# Editing a nanobody against a DUF7683 protein

Our starting design is a 115-residue nanobody, set against a DUF7683 domain-containing protein from Tellurirhabdus. All structures and binding effects here come from computation rather than measurement.

Target sequence: MALDTEDPGPIQRVVSVFEKESSQFVKLIPLQHFSLEKYKATFDVPANDPSMHEFYEISPEHMPLFRDENIGFAFDEHIYYVECARIEKESSA

Starting nanobody: QVQLQESGGGLVQAGGSLRLSCAVSGISISYYFMYWYRQAPGKQRELVAIIDSFDATKYADSAKGRFTISRDNTKNTVYLQMDNLKPEDTAVYYCNARNLYGDYWGQGTQVTVSS

Predicted structure:
């Protein structure tokens, strides 16, 4: 049983997209089918980042992880990272 | 009612330093990817630095080693420390807050680096 460590709150895993030549930001794409265990087995995640909170560059060999995502990869034009975004809780006042 | 207000710009000699601030109201920056962009006259707006909601950072090649993005969530403020400034750093600098649902910009602060 894990300790009652502070829950960081809700998160959303995303893909961030950058122009390859200029490094300009293009967009954030929400991941619909993220699995921490499958992603950690594929991305060689270091022990000091067990929750994958850092930037992880996506390469063509990672494509099976994204099969069910609606992401049009164009590696000749863009650089892609898996990242983690904190979610601001929506108020239903 | 979301507002991003940049400050700290001004005139500085080449080799000097400036610290830009982006004071944010109406949202909590802890839930946003925070960006600094810049735009020189007649040029395309370009990314300078990113700090994500977990404090991971990324820099444009032109900024690496000279600029540092940081934030203080208790003051709801993002910073850009700019060191070893060059005339080509002259631009209006913009703060941007972005997540999946919102995309907010400040009005910019002028940085002018004299040779």
């Amino acid at each position: 049983m894990a300790l009652d460590t502070e829950d960081p709150g809700p998160i959303q895993r995303v893909v961030s997209v950058f122009e390859k030549e200029s490094s300009q930001f293009v967009k954030l794409i929400p991941l619909q089918h993220f699995s921490l265990e499958k992603y950690k087995a594929t991305f060689d995640v270091p022990a000091n980042d067990p929750s994958m909170h850092e930037f992880y560059e996506i390469s063509p060999e990672h494509m099976p992880l994204f099969r069910d995502e609606n992401i049009g990869f164009a590696f000749d034009e863009h650089i892609y990272y898996v990242e983690c975004a904190r979610i601001e809780k929506e108020s239903s006042a | 009612q979301v507002q991003l207000q940049e400050s700290g710009g001004g005139l500085v000699q080449a080799g000097g330093s400036l610290r830009l601030s982006c004071a944010v109201s109406g949202i909590s920056i802890s839930y946003y990817f925070m960006y600094w962009y810049r735009q020189a006259p007649g040029k395309q707006r370009e990314l300078v630095a990113i700090i994500d909601s977990f404090d991971a950072t990324k820099y444009a090649d032109s900024a690496k080693g000279r600029f540092t993005i940081s934030r203080d969530n208790t003051k709801n403020t993002v910073y850009l420390q700019m060191d070893n400034l060059k005339p080509e750093d002259t631009a209006v600098y913009y703060c941007n807050a972005r997540n999946l649902y919102g995309d907010y910009w400040g009005q910019g602060t002028q940085v002018t680096v004299s040779s």

Numbering is sequential along each chain, not an antibody scheme.

In the nanobody's CDR1, Tyr31 lies against target Arg86, Ile87 and Glu88, and Tyr32 hydrogen-bonds to that Glu88. The binder's Phe33 covers target Leu28, Glu83 and Ala85, and its Tyr35 meets target Phe25. CDR2 runs from target Phe18 and Tyr81, past Phe55 and His53, to Arg86. In CDR3, Arg98 rests on target Phe25, and Leu100 on target Gln12, Val14, Leu28 and Pro30.

Every edit is to the nanobody, and each design is built on and compared with the best so far, the incumbent.

## Design 1

How would you characterise the impact of Tyr31Gly + Ala56Val + Leu100Ile on the bound state? It is predicted to be greatly destabilised.

No reliable pose emerges. The edits remove a ring from target Arg86, Ile87 and Glu88, add bulk beside target Phe55, and reshape the side chain on the target's Val14 patch. We cannot apportion the blame.

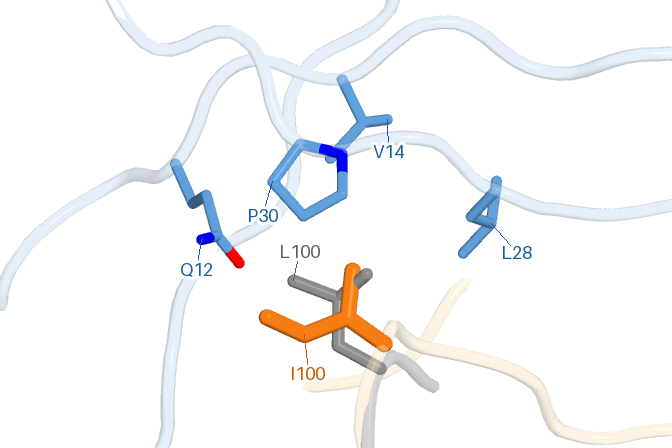
Leu100Ile with target Gln12, Val14, Leu28 and Pro30; close-ups show the old side chain gray, the new one orange and the target blue. Each close-up shows one of several predicted models, with close polar atoms joined by dashes; the text goes by what most predictions agree on, which may be fewer bonds.

## Design 2

Is binding preserved in the Phe33Glu variant? No, predicted binding is sharply reduced.

The model cannot place this variant with confidence. A carboxylate replaces the ring on target Leu28, Glu83 and Ala85. With the binder's Asp52 already near target Glu83, a further negative charge may be too much.

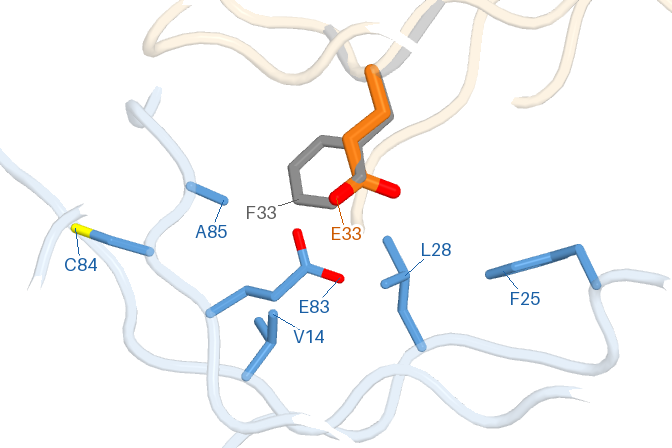
Phe33Glu, laid onto the earlier design's pose, with target Leu28, Glu83 and Ala85.

## Design 3

Is the Ala56Leu variant a stronger binder? No, it is predicted to be weaker.

This CDR2 alanine rests on target Phe55, and leucine touches target Glu54 as well. Extra contact brings no benefit, perhaps because a bulky side chain fits poorly against this target loop.

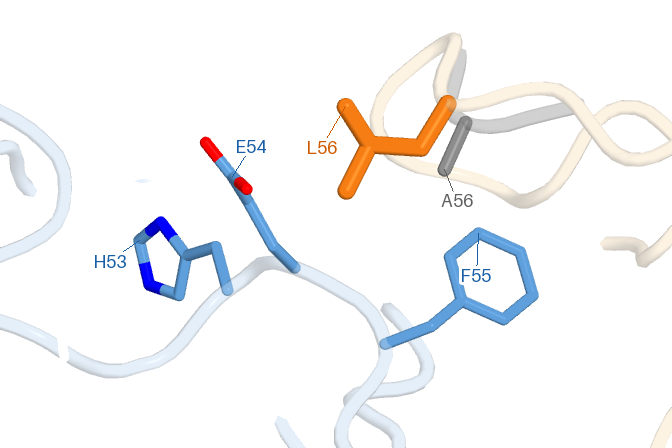
Ala56Leu with target His53, Glu54 and Phe55.

## Design 4

What would you expect from Ser30Asp + Tyr32Trp + Lys58Leu? Expect stronger binding, probably.

Ser30 only grazes target Arg86, whereas aspartate forms a salt bridge with it. Trp32 gives up tyrosine's hydrogen bond to target Glu88 and has no steady contact. Lys58 touches target Phe18 and hydrogen-bonds to target Tyr81; leucine instead lies against target Phe55 and Tyr81, a plausible home for a nonpolar group. Nearby packing grows, though the binder's Ser53 loses one hydrogen bond to target Arg86.

No edit can claim the gain alone, and all three enter the new incumbent.

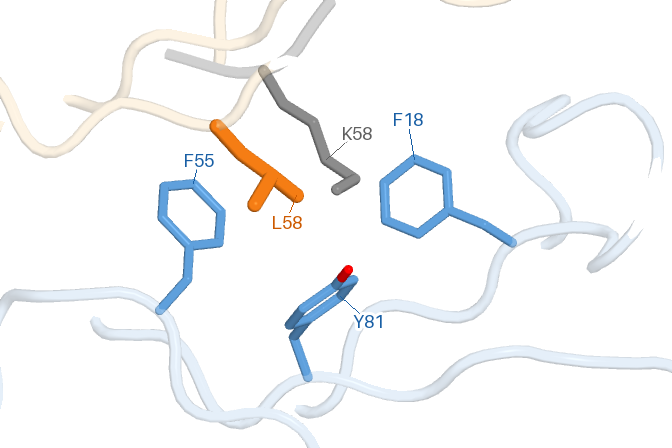
Lys58Leu with target Phe18, Phe55 and Tyr81.

## Design 5

True or false: Phe54Arg strengthens binding. False; predicted binding gets much weaker.

In the incumbent, this CDR2 ring nestles among target Ile11, His53, Cys84, Ala85 and Arg86. Arginine yields no dependable pose, probably because it sacrifices that packing and brings positive charge toward target Arg86.

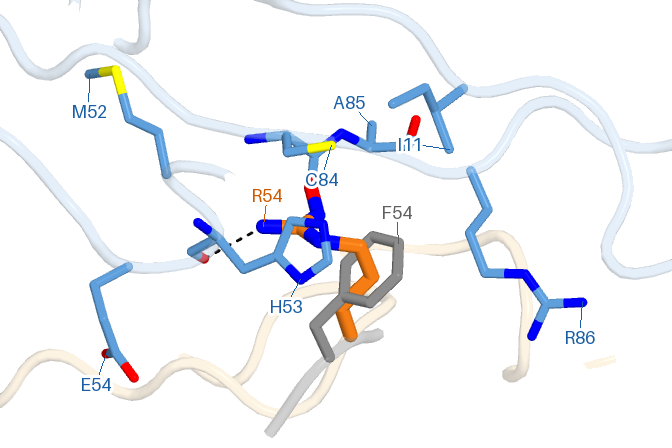
Phe54Arg with target Ile11, His53, Cys84, Ala85 and Arg86.

## Design 6

How does Tyr31Gly by itself affect the bound state? The modelled complex is destabilised.

Tyrosine spans target Arg86, Ile87 and Glu88, while glycine merely brushes the two charged residues. The binder's Trp32 gains a hydrogen bond to target Glu88, apparently too little to replace the ring.

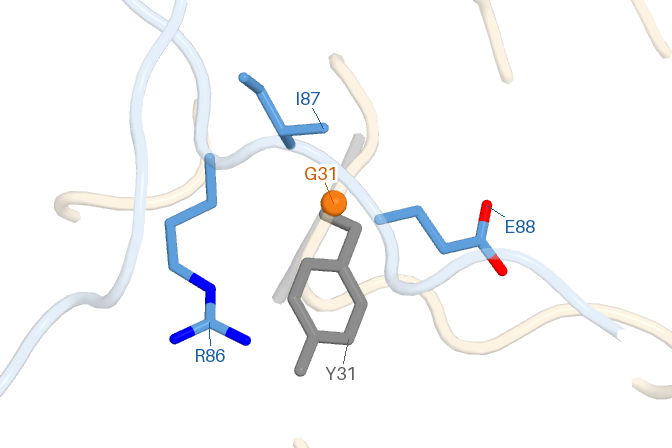
Tyr31Gly with target Arg86, Ile87 and Glu88.

## Design 7

Does the Phe33Tyr variant preserve binding? No, computed binding is reduced.

Tyrosine keeps phenylalanine's contacts with target Val14, Leu28, Glu83 and Ala85, and adds target Cys84. The contacts do not explain the loss, though enclosing a hydroxyl without a partner could be costly.

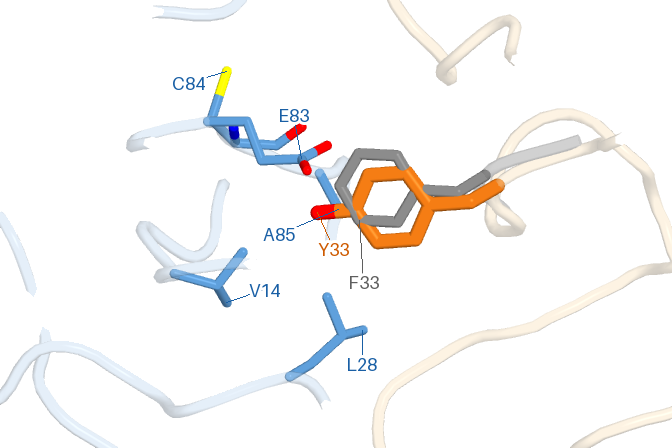
Phe33Tyr with target Val14, Leu28, Glu83, Cys84 and Ala85.

## Design 8

Does Phe33Met + Ser53Asp + Phe54Leu make a stronger binder? No, a far weaker one is predicted.

The pose becomes uncertain. Two rings that meet the target strand around Ala85 are gone, as is the serine that hydrogen-bonds to the backbone of target Arg86. Any of these losses could matter.

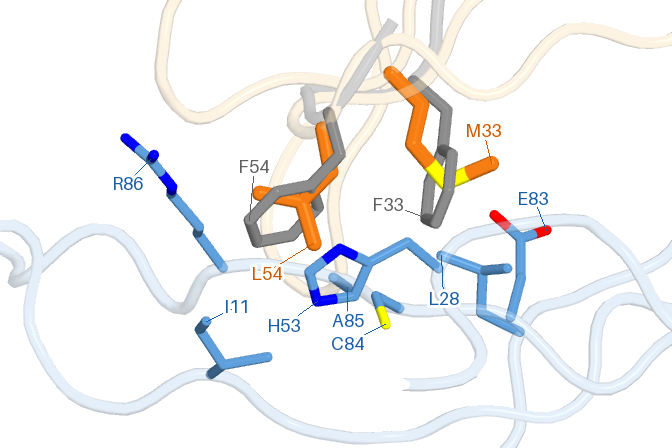
Phe54Leu and Phe33Met with target Ile11, Leu28, His53, Glu83, Ala85 and Arg86.

## Design 9

What would you expect if Asp52Ser were tested against the target? Expect binding to strengthen, probably.

The CDR2 aspartate touches target Phe55 but sits near the like charge of target Glu83. Serine keeps the contact and drops the charge, so relief of repulsion is the likely explanation. This design becomes the incumbent.

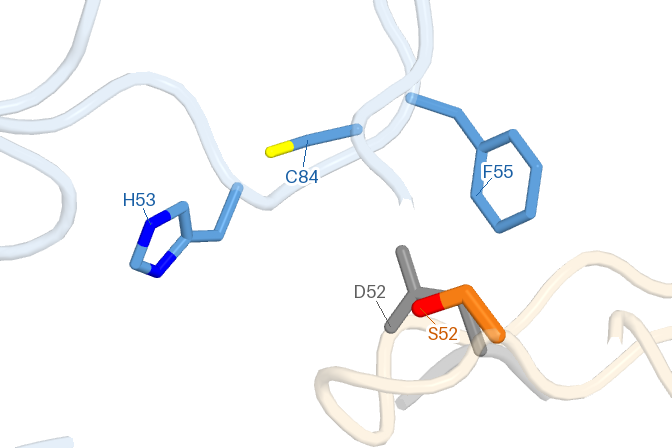
Asp52Ser with target His53, Phe55 and Cys84.

## Design 10

True or false: Ala56Ser + Thr57Tyr + Leu100Ile strengthens binding. False; modelled binding falls steeply.

Ser56 retains alanine's contacts with target Glu54 and Phe55 and adds a hydrogen bond to the backbone of target His53. Position 57 stays peripheral. Ile100 holds target Leu28 and Pro30 but loses Gln12 and Val14. That shrunken contact is a suspect, although the edit is not isolated.

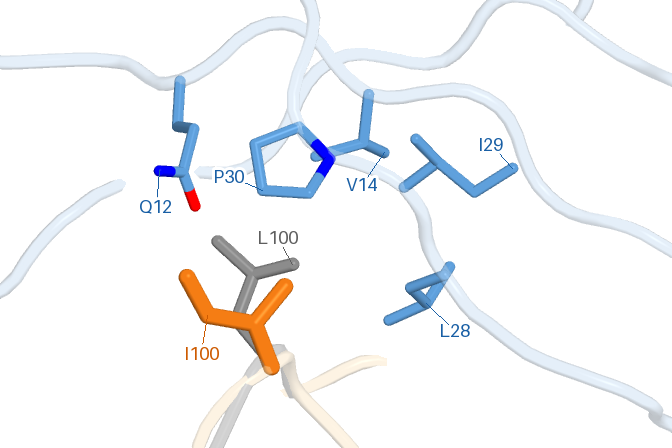
Leu100Ile with target Gln12, Val14, Leu28 and Pro30.

## Design 11

What does Tyr35Lys + Phe54Arg + Thr57Leu do to the bound state? It is heavily destabilised in the prediction.

No convincing complex forms. Lysine replaces a ring lying on target Phe18 and Phe25, while Thr57 has little contact to lose. Phe54Arg is severely damaging alone in design 5, so it may suffice here.

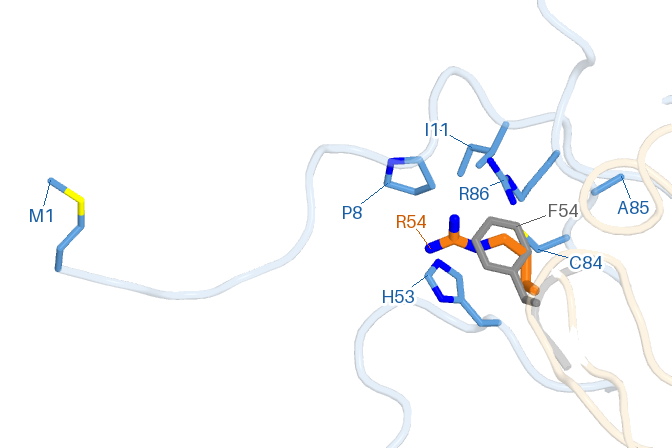
Phe54Arg with target Ile11, His53, Cys84, Ala85 and Arg86.

## Design 12

Is binding preserved with Tyr31Gln? No, it is predicted to drop a long way.

Glutamine reaches target Glu88 but abandons Arg86 and Ile87. The binder's Asp30 also loses its salt bridge to target Arg86. A flexible amide seems a poor substitute for a broad ring along this stretch.

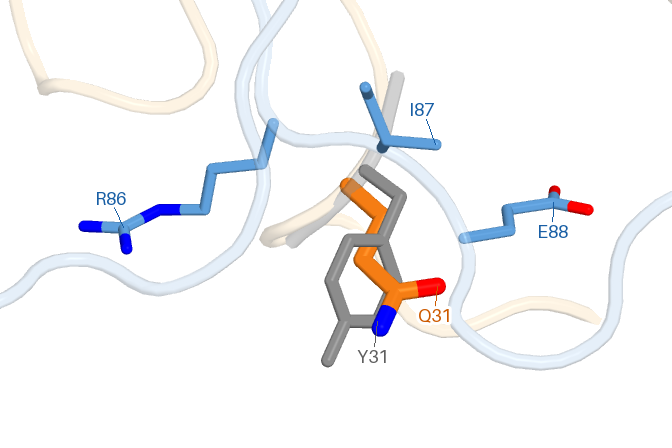
Tyr31Gln with target Arg86, Ile87 and Glu88.

## Design 13

Is the Phe33Trp + Arg98Glu + Leu100Met variant a stronger binder? No, it is computed to be much weaker.

Trp33 keeps phenylalanine's contacts and adds a hydrogen bond to target Glu83. In CDR3, Glu98 reverses a charge and keeps target Phe25 but loses Leu28, while Met100 loses target Val14. Thinner CDR3 packing may outweigh the new bond, but the effects cannot be separated.

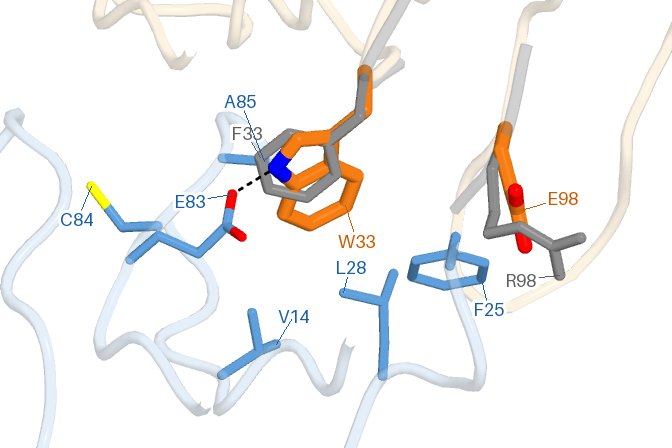
Phe33Trp and Arg98Glu with target Val14, Phe25, Leu28, Glu83 and Ala85.

## Design 14

What would you expect from Leu58Phe? Expect weaker binding, most likely.

Phenylalanine keeps leucine's contacts with target Phe55 and Tyr81 and adds target Phe18. Joining an aromatic cluster sounds attractive, and the contacts leave the decline unexplained. Perhaps the rigid ring fits less comfortably.

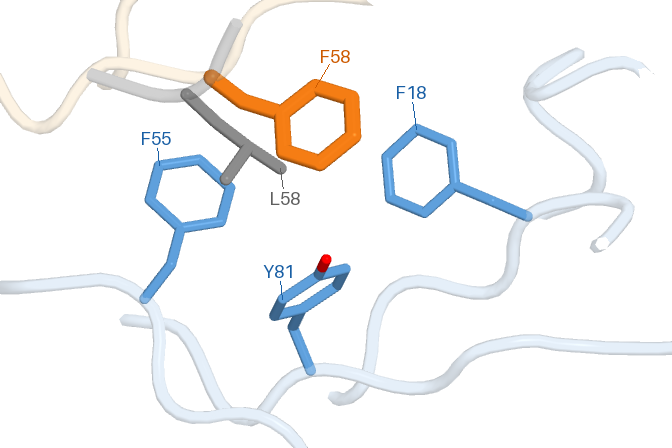
Leu58Phe with target Phe18, Phe55 and Tyr81.

## Design 15

True or false: Tyr31Asn strengthens binding. False; predicted binding weakens.

Like glutamine, asparagine keeps only target Glu88, losing Arg86 and Ile87. A new hydrogen bond from the binder's Tyr37 to the backbone of target Phe25 does not compensate. Tyrosine's breadth again appears to matter.

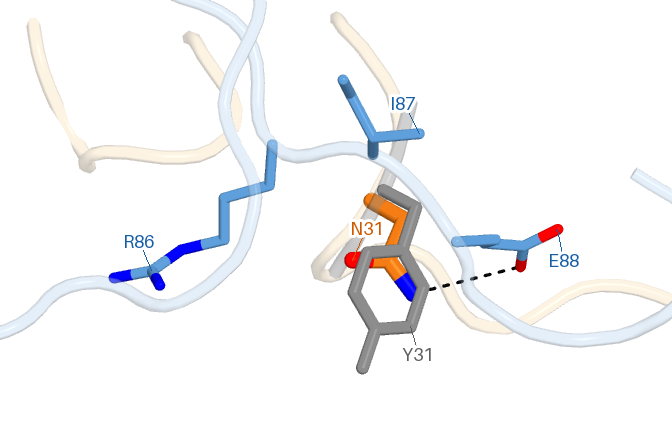
Tyr31Asn with target Arg86, Ile87 and Glu88.

## Design 16

How would you characterise the impact of Phe33Glu on the present incumbent's bound state? The bound state is predicted to be stabilised.

Glutamate gives up the ring's packing on target Val14, Leu28, Glu83 and Ala85, and sits near the like charge of that Glu83. The binder's Asp30 loses its salt bridge too. These contacts do not explain the gain.

Why does design 2 go the other way? The binder now has Ser52 instead of Asp52, so it may tolerate one acid near target Glu83 but not two. That is only an inference, since positions 30, 32 and 58 also differ. Phe33Glu is carried into the new incumbent.

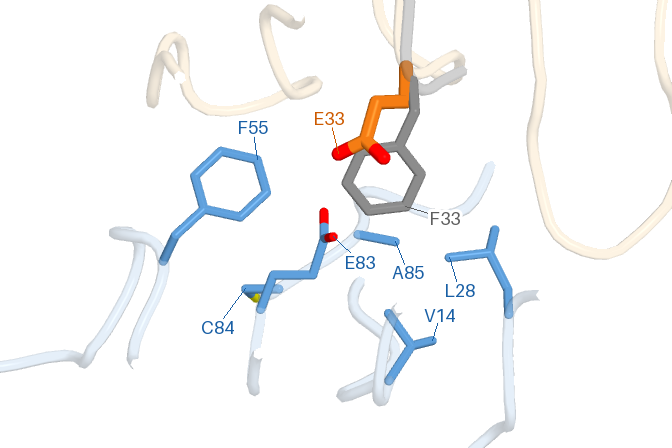
Phe33Glu with target Val14, Leu28, Glu83 and Ala85.

## Design 17

Is binding preserved in the Asn99Ser variant? Yes, predicted binding is essentially preserved.

Either side chain at this CDR3 position only skims target Leu28, so little seems to be at stake. The binder's Ser53 regains a backbone hydrogen bond to target Arg86 without clear benefit, and the incumbent keeps Asn99.

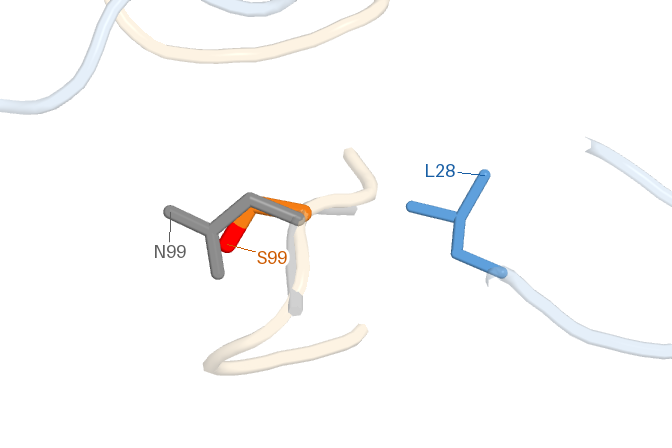
Asn99Ser with target Leu28.

## Design 18

Is the Ser52Leu variant a stronger binder? No, the model makes it weaker.

Leucine keeps serine's contact with target Phe55 and also presses on target Glu83. The binder's Asp30 recovers its salt bridge, and its Glu33 and Ser53 gain packing. Crowding a carboxylate with a nonpolar group may cost more than these additions return.

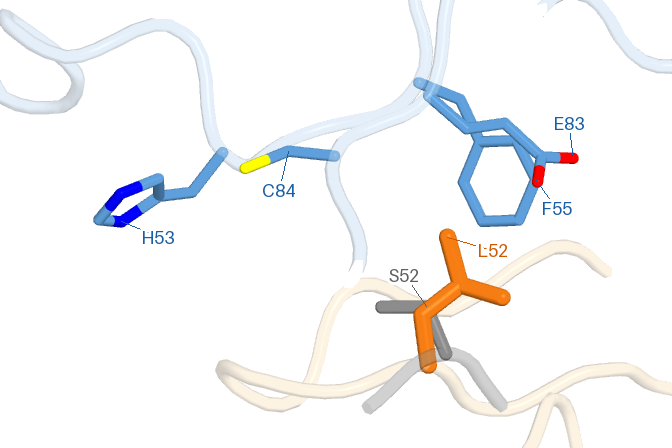
Ser52Leu with target His53, Phe55, Glu83 and Cys84.

## Design 19

What would you expect from Ser52Arg + Ser53Ala + Leu100Met? Expect much weaker binding, probably.

Arg52 forms a salt bridge with target Glu83, and the binder's Asp30 regains one with target Arg86. However, Ala53 loses serine's hydrogen bond to the backbone of that arginine, and Met100 loses target Gln12 and Val14. The salt bridges do not rescue the combination, and no single culprit is established.

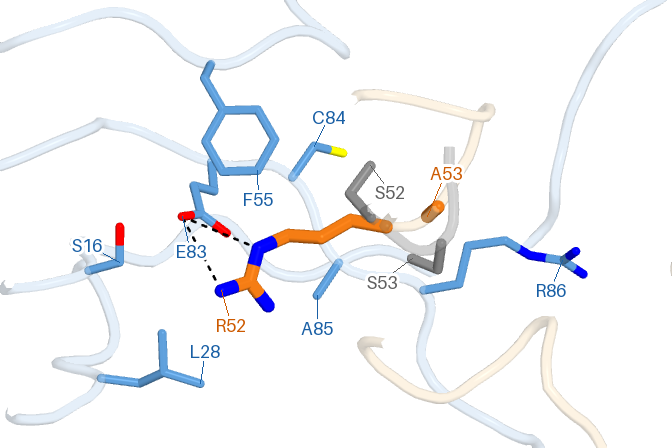
Ser52Arg and Ser53Ala with target Phe55, Glu83, Ala85 and Arg86.

## What this target wants

The best overall is design 16, carrying Ser30Asp + Tyr32Trp + Phe33Glu + Asp52Ser + Lys58Leu. It has a confidently modelled interface and is predicted to bind far better than the start.

Final nanobody: QVQLQESGGGLVQAGGSLRLSCAVSGISIDYWEMYWYRQAPGKQRELVAIISSFDATLYADSAKGRFTISRDNTKNTVYLQMDNLKPEDTAVYYCNARNLYGDYWGQGTQVTVSS

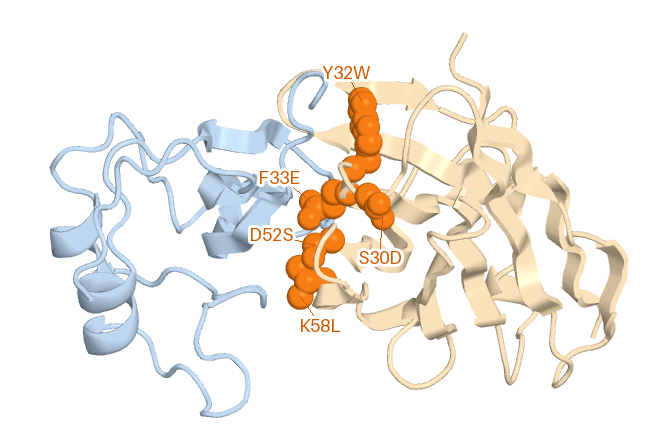
The final complex, with the target pale blue, the binder pale orange and side chains that differ from the start as orange spheres.

The predictions favor broad rings at two binder positions: Tyr31 along target Arg86, Ile87 and Glu88, and Phe54 among target Ile11, His53 and Cys84 to Arg86. In CDR2 they also favor a small, neutral Ser52 near target Glu83, a compact Ala56 against target Glu54 and Phe55, and leucine over phenylalanine at 58, against target Phe55 and Tyr81.

The binder's Leu100 on the target's Val14 patch, Ser53 at the backbone of target Arg86, and Tyr35 and Arg98 on target Phe25 look worth keeping, though they are changed only in combinations. Glutamate at binder position 33 is favored only in the later background that includes Ser52.

The predictions argue against glycine or amides at binder position 31, arginine at 54, bulk at 52 or 56, and probably acids at both 33 and 52. They also warn against trusting an added contact or salt bridge alone, since several designs gain one and still lose predicted binding.